Engineer: The starting design is an antibody Fv against an Asp23 family protein from Corynebacterium.

The target sequence is: MATLSLDTAQELVESVQAVPGVHSMHAGRFGEVALLYPKQRVQGVRFLSSRESAFEVDIVASFDAGNLYELANQVRELATSALSKEDIDLPVRVVIADIAAEDER

The starting design is: VH: EVQLVESGGGVVQPGGSLRLSCAASGFTVDGYEMSWIRQAPGKGLEWVSGILPLNINTYYRDSVKGRFTISRDNSRKTLYLQMNSLRAEDTAVYYCARDEYLDTNISAMEYWGQGTTVTVSS VL: DIVMTQTPLSLPVTPGEPASISCRSNQDLLGPNGNNYVEWYLQKPGQSPRLLIYKVSNRFSGVPDRFSGSGAGTDFTLRISRVEAEDVGVYYCMQFRTENDTFGQGTKVDIK

A model of the two together, with the target as the first chain:
Amino acid sequence: MATLSLDTAQELVESVQAVPGVHSMHAGRFGEVALLYPKQRVQGVRFLSSRESAFEVDIVASFDAGNLYELANQVRELATSALSKEDIDLPVRVVIADIAAEDER
Amino acid sequence: EVQLVESGGGVVQPGGSLRLSCAASGFTVDGYEMSWIRQAPGKGLEWVSGILPLNINTYYRDSVKGRFTISRDNSRKTLYLQMNSLRAEDTAVYYCARDEYLDTNISAMEYWGQGTTVTVSS
Amino acid sequence: DIVMTQTPLSLPVTPGEPASISCRSNQDLLGPNGNNYVEWYLQKPGQSPRLLIYKVSNRFSGVPDRFSGSGAGTDFTLRISRVEAEDVGVYYCMQFRTENDTFGQGTKVDIK
Repeated sequence: MATLSLDTAQELVESVQAVPGVHSMHAGRFGEVALLYPKQRVQGVRFLSSRESAFEVDIVASFDAGNLYELANQVRELATSALSKEDIDLPVRVVIADIAAEDER
Repeated sequence: EVQLVESGGGVVQPGGSLRLSCAASGFTVDGYEMSWIRQAPGKGLEWVSGILPLNINTYYRDSVKGRFTISRDNSRKTLYLQMNSLRAEDTAVYYCARDEYLDTNISAMEYWGQGTTVTVSS
Repeated sequence: DIVMTQTPLSLPVTPGEPASISCRSNQDLLGPNGNNYVEWYLQKPGQSPRLLIYKVSNRFSGVPDRFSGSGAGTDFTLRISRVEAEDVGVYYCMQFRTENDTFGQGTKVDIK
């Protein structure tokens, strides 16, 4: 199974959250979208297992995010770059799991 | 009730091998992060190794990489530390510990065993 | 590797007086969402270590409110506002900012 260092995972999540239109990372319906490390987990990212080897990034889009296809492409590029730092060549699946309510800033 | 009891310590010559056991009760061992921590006589605590839930990944301090292997057997409710190529500096009391998430993304070693003593001497 | 340096290494105290233990890292321990990855453990004489403080300043269940933690970045402090006899033992800070946990050397708190 492919692995991503803690530093790279955390840097990726910080970069994704800094993209205009990203409100937050999404941990899945049951907290299942995460990478695990000693004494920590990094929410919103995971490796998809065996049959469809891929890397997944789950986000909550801002109420006013604009073009969601462009948002997803920006996030995909960040994740692809992070994976390549560690010689991981996997397709990236971006999931916009939710949209923030209009009363959230 | 969560309990951890270490065993398997003893006296061994340099270059020898020893396997430590940590018998767990009150929980499913493969569902939690668990660690080995050691304390040389008169010295401080030193983290040695950790294993993530469901045996996904294992981690080691640099000085034991390639010599020590952490593992567990859920059916026996036991955590193990296989120690090979032992050195005098490995002499310590060895504790096992189980993490608990006390925050959404951060855990801490809430449960500790009583320790088992390993002595590496000529 | 991240090195955690505690001062003082030995701290004789008079009961009822405050005590303060410093822990300094050679690297910034600040991570995502503003968390600093520092915990404090206490090992009383003849006992296994036990968790005292998590996430810099949060007291673990059953820890008296005379214990408090603070700090950020590279500098962290454990304070006991009024030392009691049962507080004797060795206090360790620990970082888990990286994939390898590291402890400070320990600070032995003892009654004068």

How does it sit on the target?

Analyst: Every structure and binding effect here is a computer prediction, with nothing measured. Numbering is sequential along each chain; binder residues carry VH or VL, and all others are the target's.

The Fv centres on the target loop of Pro38 and Lys39 and its flanking strands. Lys39 forms salt bridges with VH Glu33, VH Asp99 and VL Asp101, while VH Met109, VL Met94 and VL Phe96 pack around it. The VH CDR3 backbone hydrogen-bonds to Lys39 and Arg41, VH CDR2 covers Leu36 through Pro38, and VL loops reach Gln40 and the helix bearing Leu6, Asp7 and Gln10.

Engineer: The first trial takes this as the parent sequence and makes VH Pro53 to Ala, VH Tyr101 to Asp and VH Ser107 to Glu. What happens?

Analyst: The predicted effect is strongly negative. In the parent, VH Pro53 rests on Leu36, VH Tyr101 lies against Arg41, and VH Ser107 bonds to Lys39, backbone to backbone. The variant cannot be placed reliably, and no single mutation can be blamed.

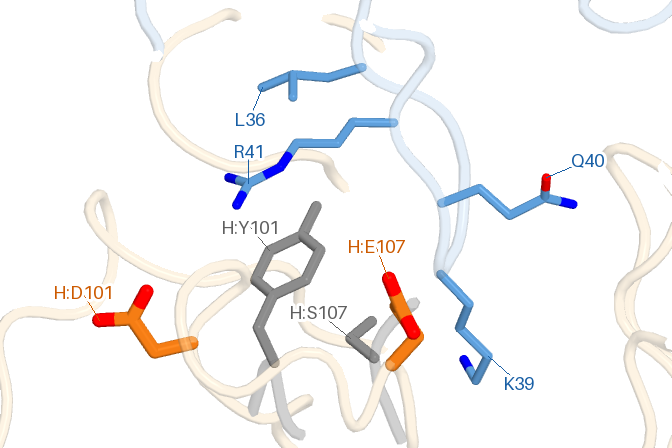
VH Tyr101 to Asp and VH Ser107 to Glu are overlaid on the parent's pose, with old side chains gray, new ones orange, and target Leu36, Lys39, Gln40 and Arg41 blue. Each close-up shows one of several predicted models, with close polar atoms joined by dashes; the text counts only contacts that most of the models share.

Engineer: What about VH Glu33 to Trp with VL Met94 to Glu?

Analyst: Their predicted effect is very negative, and the binding position becomes uncertain. Both original residues contact Lys39. Tryptophan cannot replace the salt bridge from VH Glu33, and the new glutamate may be poorly accommodated where methionine provides nonpolar packing.

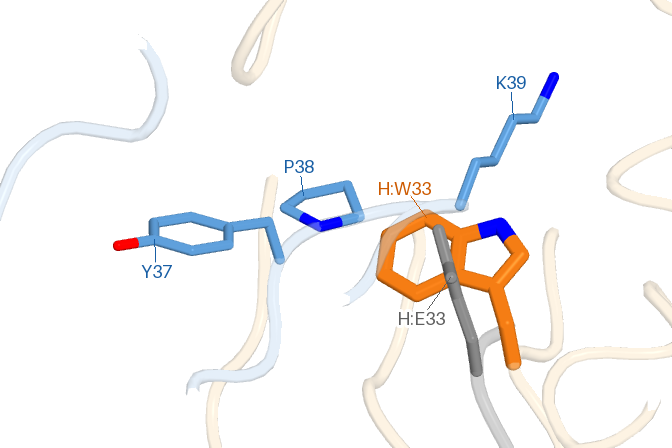
VH Glu33 to Trp is shown with target Tyr37, Pro38 and Lys39.

Engineer: And VH Leu52 to Pro, VL Tyr37 to Ile and VL Glu99 to Val?

Analyst: The predicted effect is sharply negative, with no dependable complex. In the parent, VH Leu52 covers target Leu36 and Tyr37, VL Tyr37 hydrogen-bonds to Gln40, and VL Glu99 bonds to the Leu6 backbone. Isoleucine and valine side chains cannot make such bonds, which may contribute.

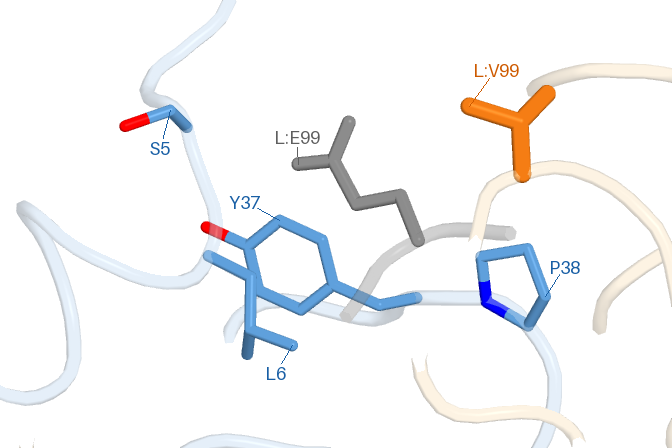
VL Glu99 to Val appears beside target Ser5, Leu6, Tyr37 and Pro38.

Engineer: How do VH Ile106 to Phe and VL Asp101 to Gly fare?

Analyst: They have a large negative predicted effect and leave the pose unresolved. VH Ile106 only grazes Lys39 in the parent, whereas VL Asp101 pairs with its charge. Losing that acid is the likelier cause, though the trial does not separate them.

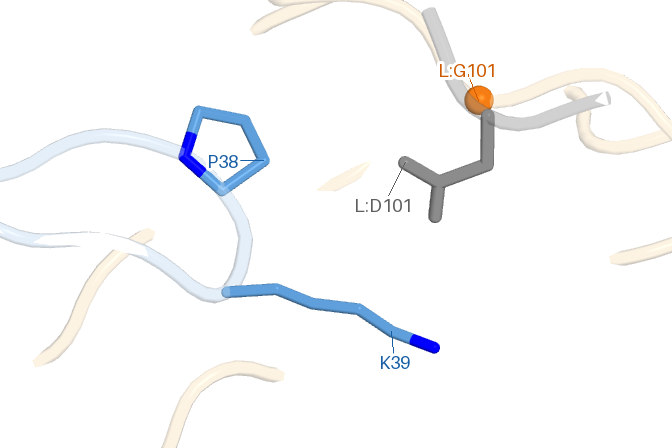
VL Asp101 to Gly is drawn with target Pro38 and Lys39.

Engineer: Next are VH Asn57 to Pro, VL Gly31 to Thr and VL Arg97 to Asn.

Analyst: The predicted effect is about neutral, so the parent sequence stays. VL Arg97 gives up its salt bridge to Asp7 and hydrogen bond to Gln10, and the asparagine merely brushes Pro38. The other new residues make no lasting contact. VL Asn33 now bonds to Gln10 and VL Pro32 meets Asp7, which may compensate.

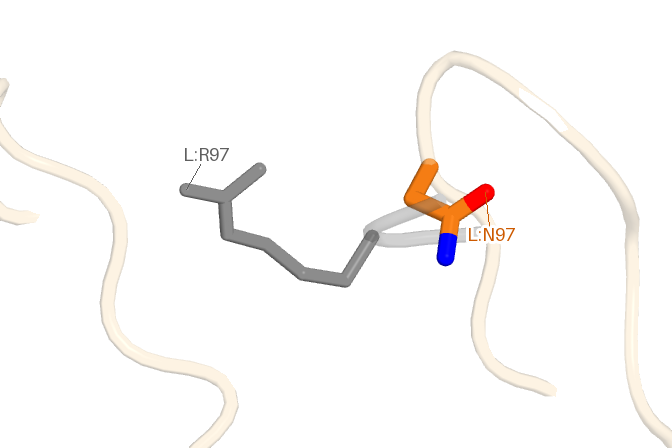
VL Arg97 to Asn is shown with the old binder laid onto the new pose and no target residue near enough to draw.

Engineer: What do VH Ile106 to Trp and VH Ser107 to Gln do?

Analyst: Here the predicted effect is negative. The tryptophan finds no steady partner, and the glutamine lies against Lys39 without serine's backbone bond. VH Thr104 and VH Asn105 also lose their backbone bonds to Arg41, suggesting that the added bulk shifts the loop along the target strand.

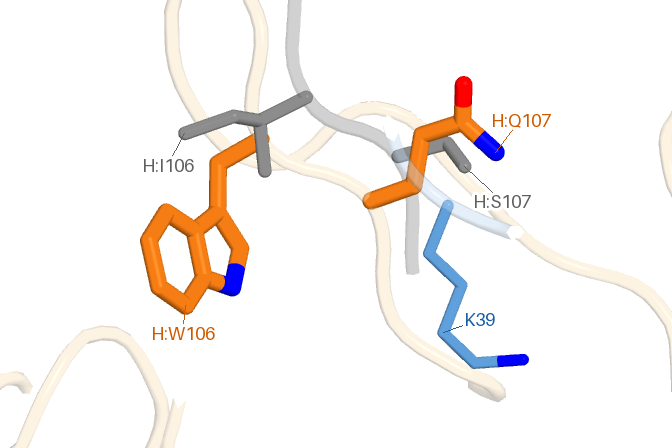
VH Ser107 to Gln and VH Ile106 to Trp appear with target Lys39.

Engineer: And VH Leu52 to Asp with VL Asn33 to Asp?

Analyst: That pair is strongly negative in the predictions, which settle on no pose. VL Asn33 hardly reaches the target in the parent, but VH Leu52 sits on target Leu36 and Tyr37. Burying a charge against that largely nonpolar patch is plausibly costly.

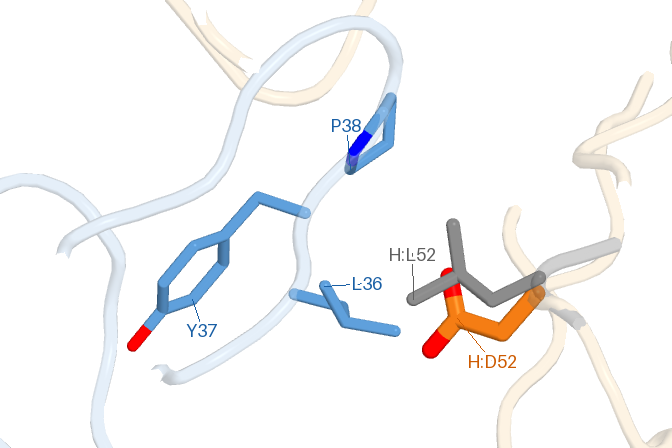
VH Leu52 to Asp is overlaid on the parent's pose by target Leu36, Tyr37 and Pro38.

Engineer: Suppose the mutations are VH Tyr101 to Gln, VH Asn105 to Arg and VH Ser107 to Lys.

Analyst: The predicted effect is heavily negative, and no trustworthy placement emerges. The original residues run along Lys39, Arg41 and Gln43, supplying packing and backbone bonds. New positive charges beside the target's lysine and arginine could be repelled, and an aromatic contact is removed too.

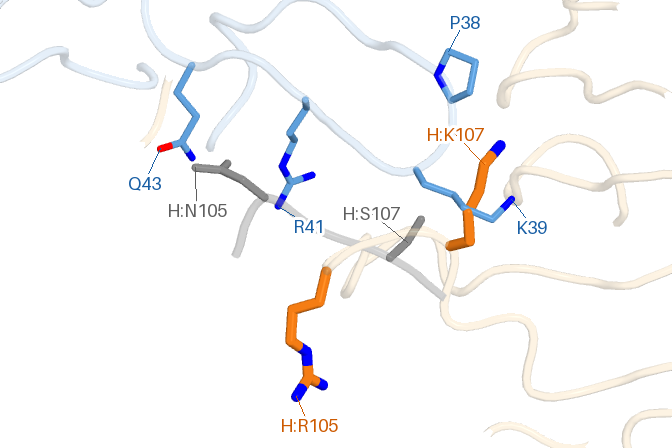
VH Asn105 to Arg and VH Ser107 to Lys are laid onto the parent's pose near target Pro38, Lys39, Arg41 and Gln43.

Engineer: What about VH Thr104 to Ser with VL Thr98 to Gly?

Analyst: The predicted effect is positive, and both mutations enter the parent sequence. VH Ser104 keeps the backbone bond to Arg41, while VL position 98 trades a faint touch on Leu6 for one on Pro38. VH Ser107 gains packing against Lys39, and VL Pro32 against Asp7 and Glu11, although VH Asn105 loses its packing and VL Arg97 its bond to Gln10. Smaller side chains may let the loops settle differently, but neither mutation can be credited alone.

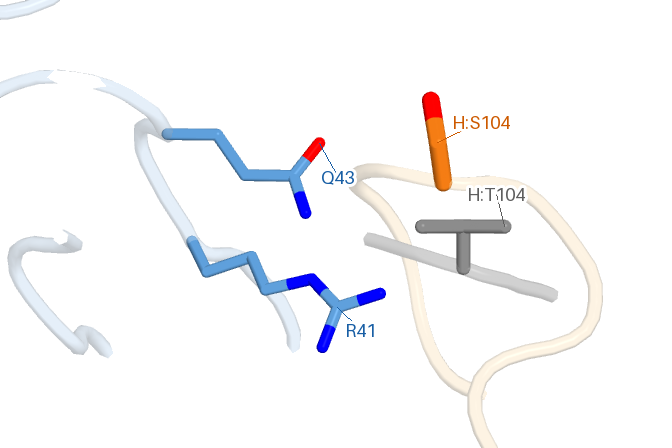
VH Thr104 to Ser is shown beside target Arg41 and Gln43.

Engineer: On that parent, how do VH Asp103 to Asn and VL Phe96 to Trp fare?

Analyst: A large negative effect is predicted. The tryptophan still contacts Lys39 and Gln40 but lacks phenylalanine's backbone bond to Gln40. VH position 103 loses its slight touch on Arg41, and VH Ser107 its packing against Lys39. The larger ring may crowd the lysine pocket, and removing an acid near Arg41 may also matter.

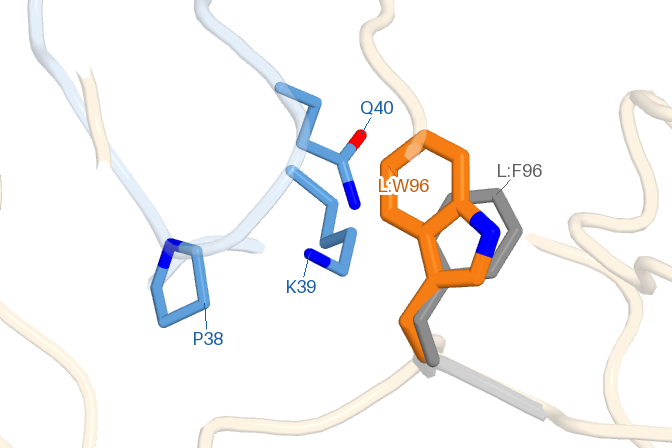
VL Phe96 to Trp appears with target Pro38, Lys39 and Gln40.

Engineer: And VH Ser107 to Leu with VL Tyr37 to Phe?

Analyst: The predicted effect is again very negative, without a reliable pose. In this parent, VL Tyr37 hydrogen-bonds to Gln10 and Gln40, and phenylalanine has no hydroxyl to do so. Leucine may also be too bulky where VH Ser107 meets the Lys39 backbone.

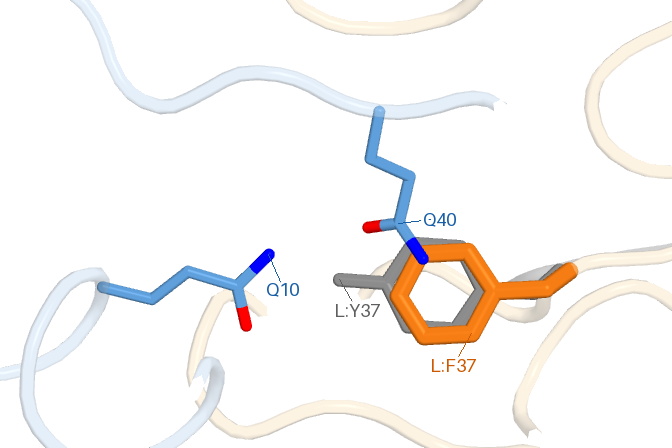
VL Tyr37 to Phe is drawn with target Gln10 and Gln40.

Engineer: What comes of VH Asn105 to Ile, VH Ile106 to Arg and VL Pro32 to Asn?

Analyst: Together their predicted effect is strongly negative. Locally they look tolerable: VH Ile105 keeps the backbone bond to Arg41 and adds packing, while VL Asn32 exchanges contact with Gln10 for a bond to the Asp7 backbone. However, VH Tyr101 and VH Ser104 lose their hold on Arg41, and VH Asp99 its packing against Lys39. Perhaps VH Arg106, which only skims Lys39 and Gln40, unsettles the loop with its charge.

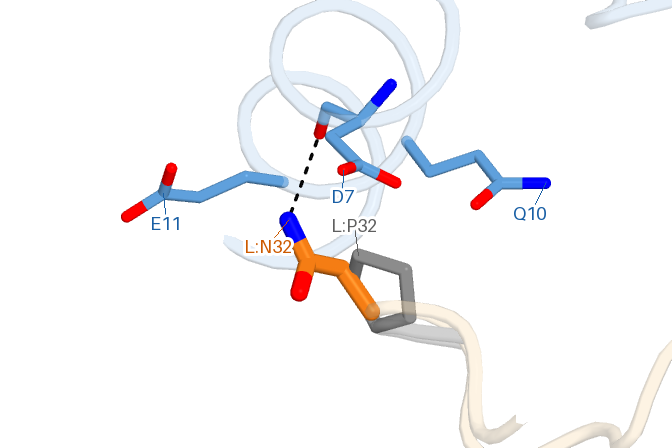
VL Pro32 to Asn is shown with target Asp7, Gln10 and Glu11.

Engineer: Next is VH Leu52 to Pro with VH Tyr101 to His.

Analyst: The predicted effect is negative by a wide margin. Proline keeps contact with target Tyr37 but loses Leu36, and histidine scarcely reaches Arg41. The bond from VH Ser104 to Arg41 also goes, while VL CDR3 gains hydrogen bonds. The smaller side chains probably cover the strands less well.

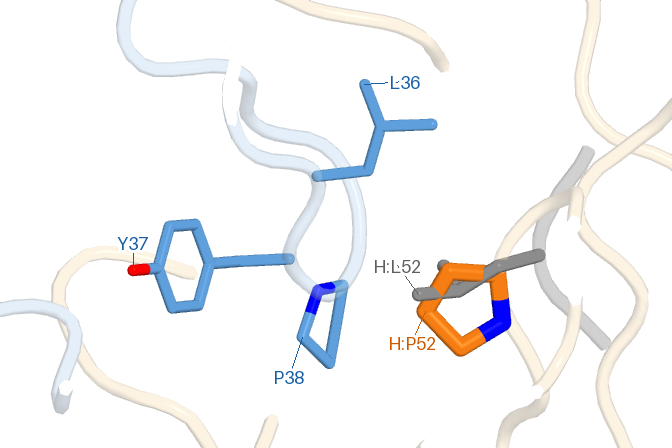
VH Leu52 to Pro appears beside target Leu36, Tyr37 and Pro38.

Engineer: And VH Leu54 to Phe, VH Tyr101 to Trp and VL Pro32 to Val?

Analyst: This trial has a positive predicted effect and becomes the parent sequence. VH Trp101 spans Gln40 as well as Arg41, where tyrosine covers only Arg41. VL Val32 keeps proline's contacts with Asp7, Gln10 and Glu11, VH Phe54 makes no stable contact, and VL Asn33 loses Glu14. A broad ring suits the flat amide and guanidinium groups, so tryptophan is a plausible contributor, though it is not tested alone.

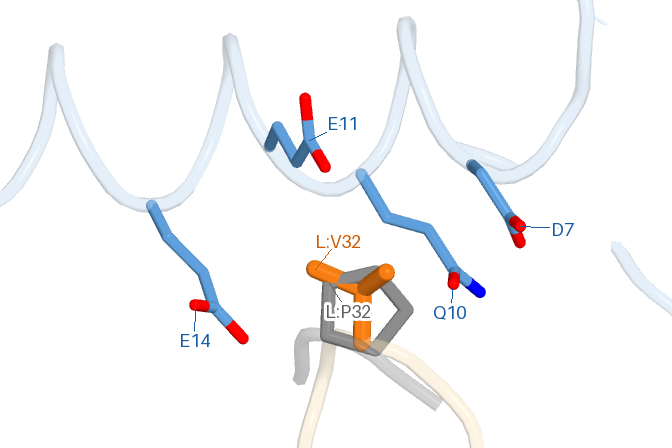
VL Pro32 to Val is drawn with target Asp7, Gln10, Glu11 and Glu14.

Engineer: What about VH Val29 to Ile, VH Asn57 to Ala and VH Ala108 to Ser?

Analyst: The predicted effect is negative. None of these positions holds the target before or after, so their own contacts do not explain it. Elsewhere, despite gains at Gln43 and Gln10, VL Val32 loses Asp7 and Glu11 and VL Phe96 stops packing against Gln40, hinting at an indirect shift.

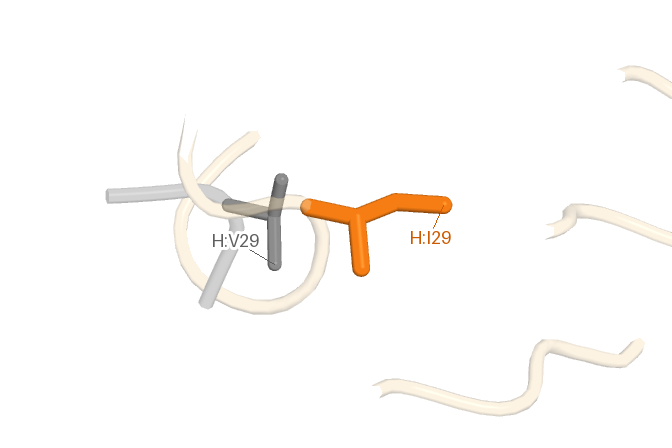
VH Val29 to Ile is shown with no target residue close enough to draw.

Engineer: And VH Asn57 to Ala with VH Glu110 to Leu and VL Asn36 to Gln?

Analyst: Essentially no change is predicted, and the parent sequence stands. These positions also lack steady target contacts, and the only gain is a backbone bond from VH Asp103 to Arg41. This suggests that VH Asn57 to Ala alone does not account for the previous result.

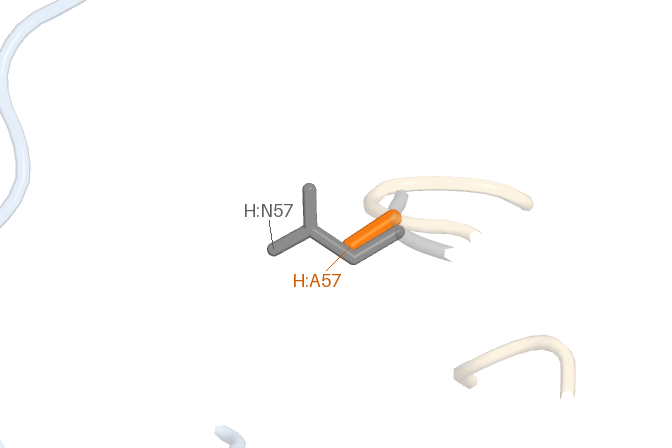
VH Asn57 to Ala appears without any target residue in drawing range.

Engineer: How do VH Tyr59 to Phe, VH Asp103 to Leu and VH Asn105 to Leu fare?

Analyst: Their predicted effect is severely negative, leaving the complex ill-defined. In the parent, VH Tyr59 rests on Pro38, VH Asp103 lies near Arg41, and VH Asn105 pairs with its backbone. Two leucines replacing polar residues might reshape that loop, but the cause is unresolved.

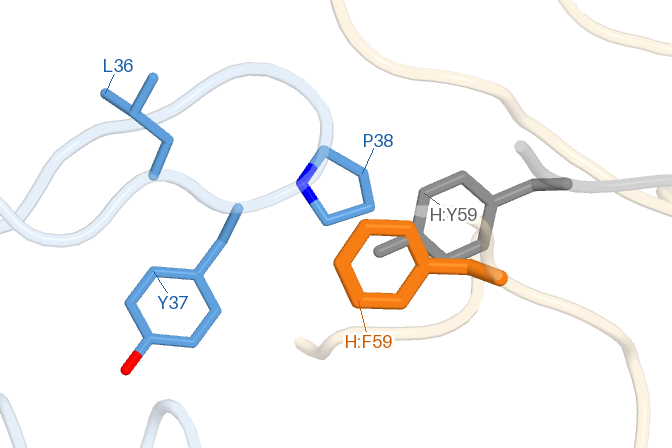
VH Tyr59 to Phe is shown with target Leu36, Tyr37 and Pro38.

Engineer: And VL Gly31 to Tyr with VL Tyr37 to Arg?

Analyst: The predicted effect is strongly negative, with no convincing placement. VL Gly31 just touches Gln10 in the parent, so a ring may not fit there. Arginine replaces the tyrosine linking Gln10 and Gln40 and could bring unfavorable charge near Lys39.

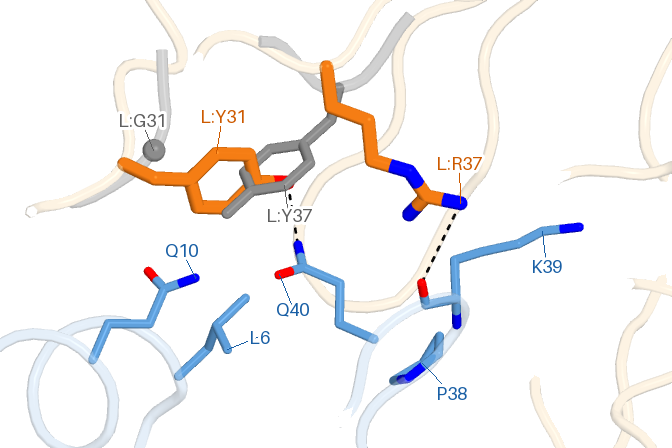
VL Tyr37 to Arg and VL Gly31 to Tyr appear with target Leu6, Gln10, Pro38, Lys39 and Gln40.

Engineer: Which design is best overall?

Analyst: It is the one carrying VH Thr104 to Ser and VL Thr98 to Gly, followed by VH Leu54 to Phe, VH Tyr101 to Trp and VL Pro32 to Val. Its predicted effect relative to the start is positive, and its interface is modelled with confidence.

The final design is: VH: EVQLVESGGGVVQPGGSLRLSCAASGFTVDGYEMSWIRQAPGKGLEWVSGILPFNINTYYRDSVKGRFTISRDNSRKTLYLQMNSLRAEDTAVYYCARDEWLDSNISAMEYWGQGTTVTVSS VL: DIVMTQTPLSLPVTPGEPASISCRSNQDLLGVNGNNYVEWYLQKPGQSPRLLIYKVSNRFSGVPDRFSGSGAGTDFTLRISRVEAEDVGVYYCMQFRGENDTFGQGTKVDIK

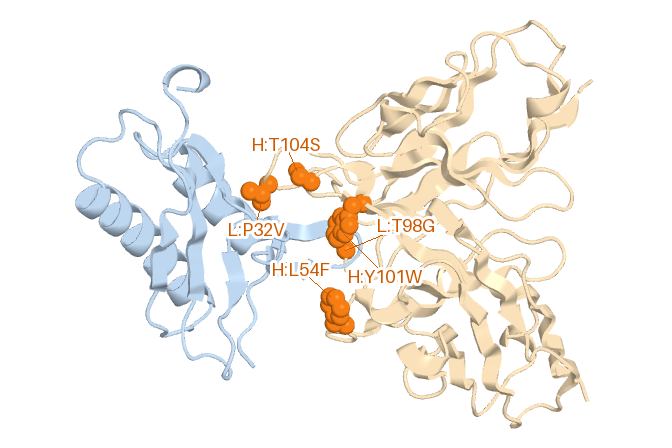
The whole final complex shows the target in pale blue, the binder in pale orange, and side chains that differ from the start as orange spheres.

Engineer: What does this target want from a binder?

Analyst: The predictions favor an acidic pocket for Lys39, made of VH Glu33, VH Asp99 and VL Asp101 and lined by nonpolar VH Met109, VL Met94 and VL Phe96. They favor backbone bonds to Lys39 and Arg41 from small polar residues at VH positions 104, 105 and 107, a large aromatic at VH position 101, and the hydroxyl of VL Tyr37 between Gln10 and Gln40. Hydrophobic VH Leu52, VH Pro53, VH Ile56 and VH Tyr59 cover Leu36 through Pro38, and a compact nonpolar residue at VL position 32 suits the helix. The salt bridge from VL Arg97 seems more dispensable.

Because the mutations come in groups, these preferences are inferences. The predictions disfavor designs that remove the pocket's acids, crowd it with tryptophan, enlarge VH Ser107, put proline or aspartate at VH position 52, replace VL Tyr37, or add positive charge beside Lys39 and Arg41.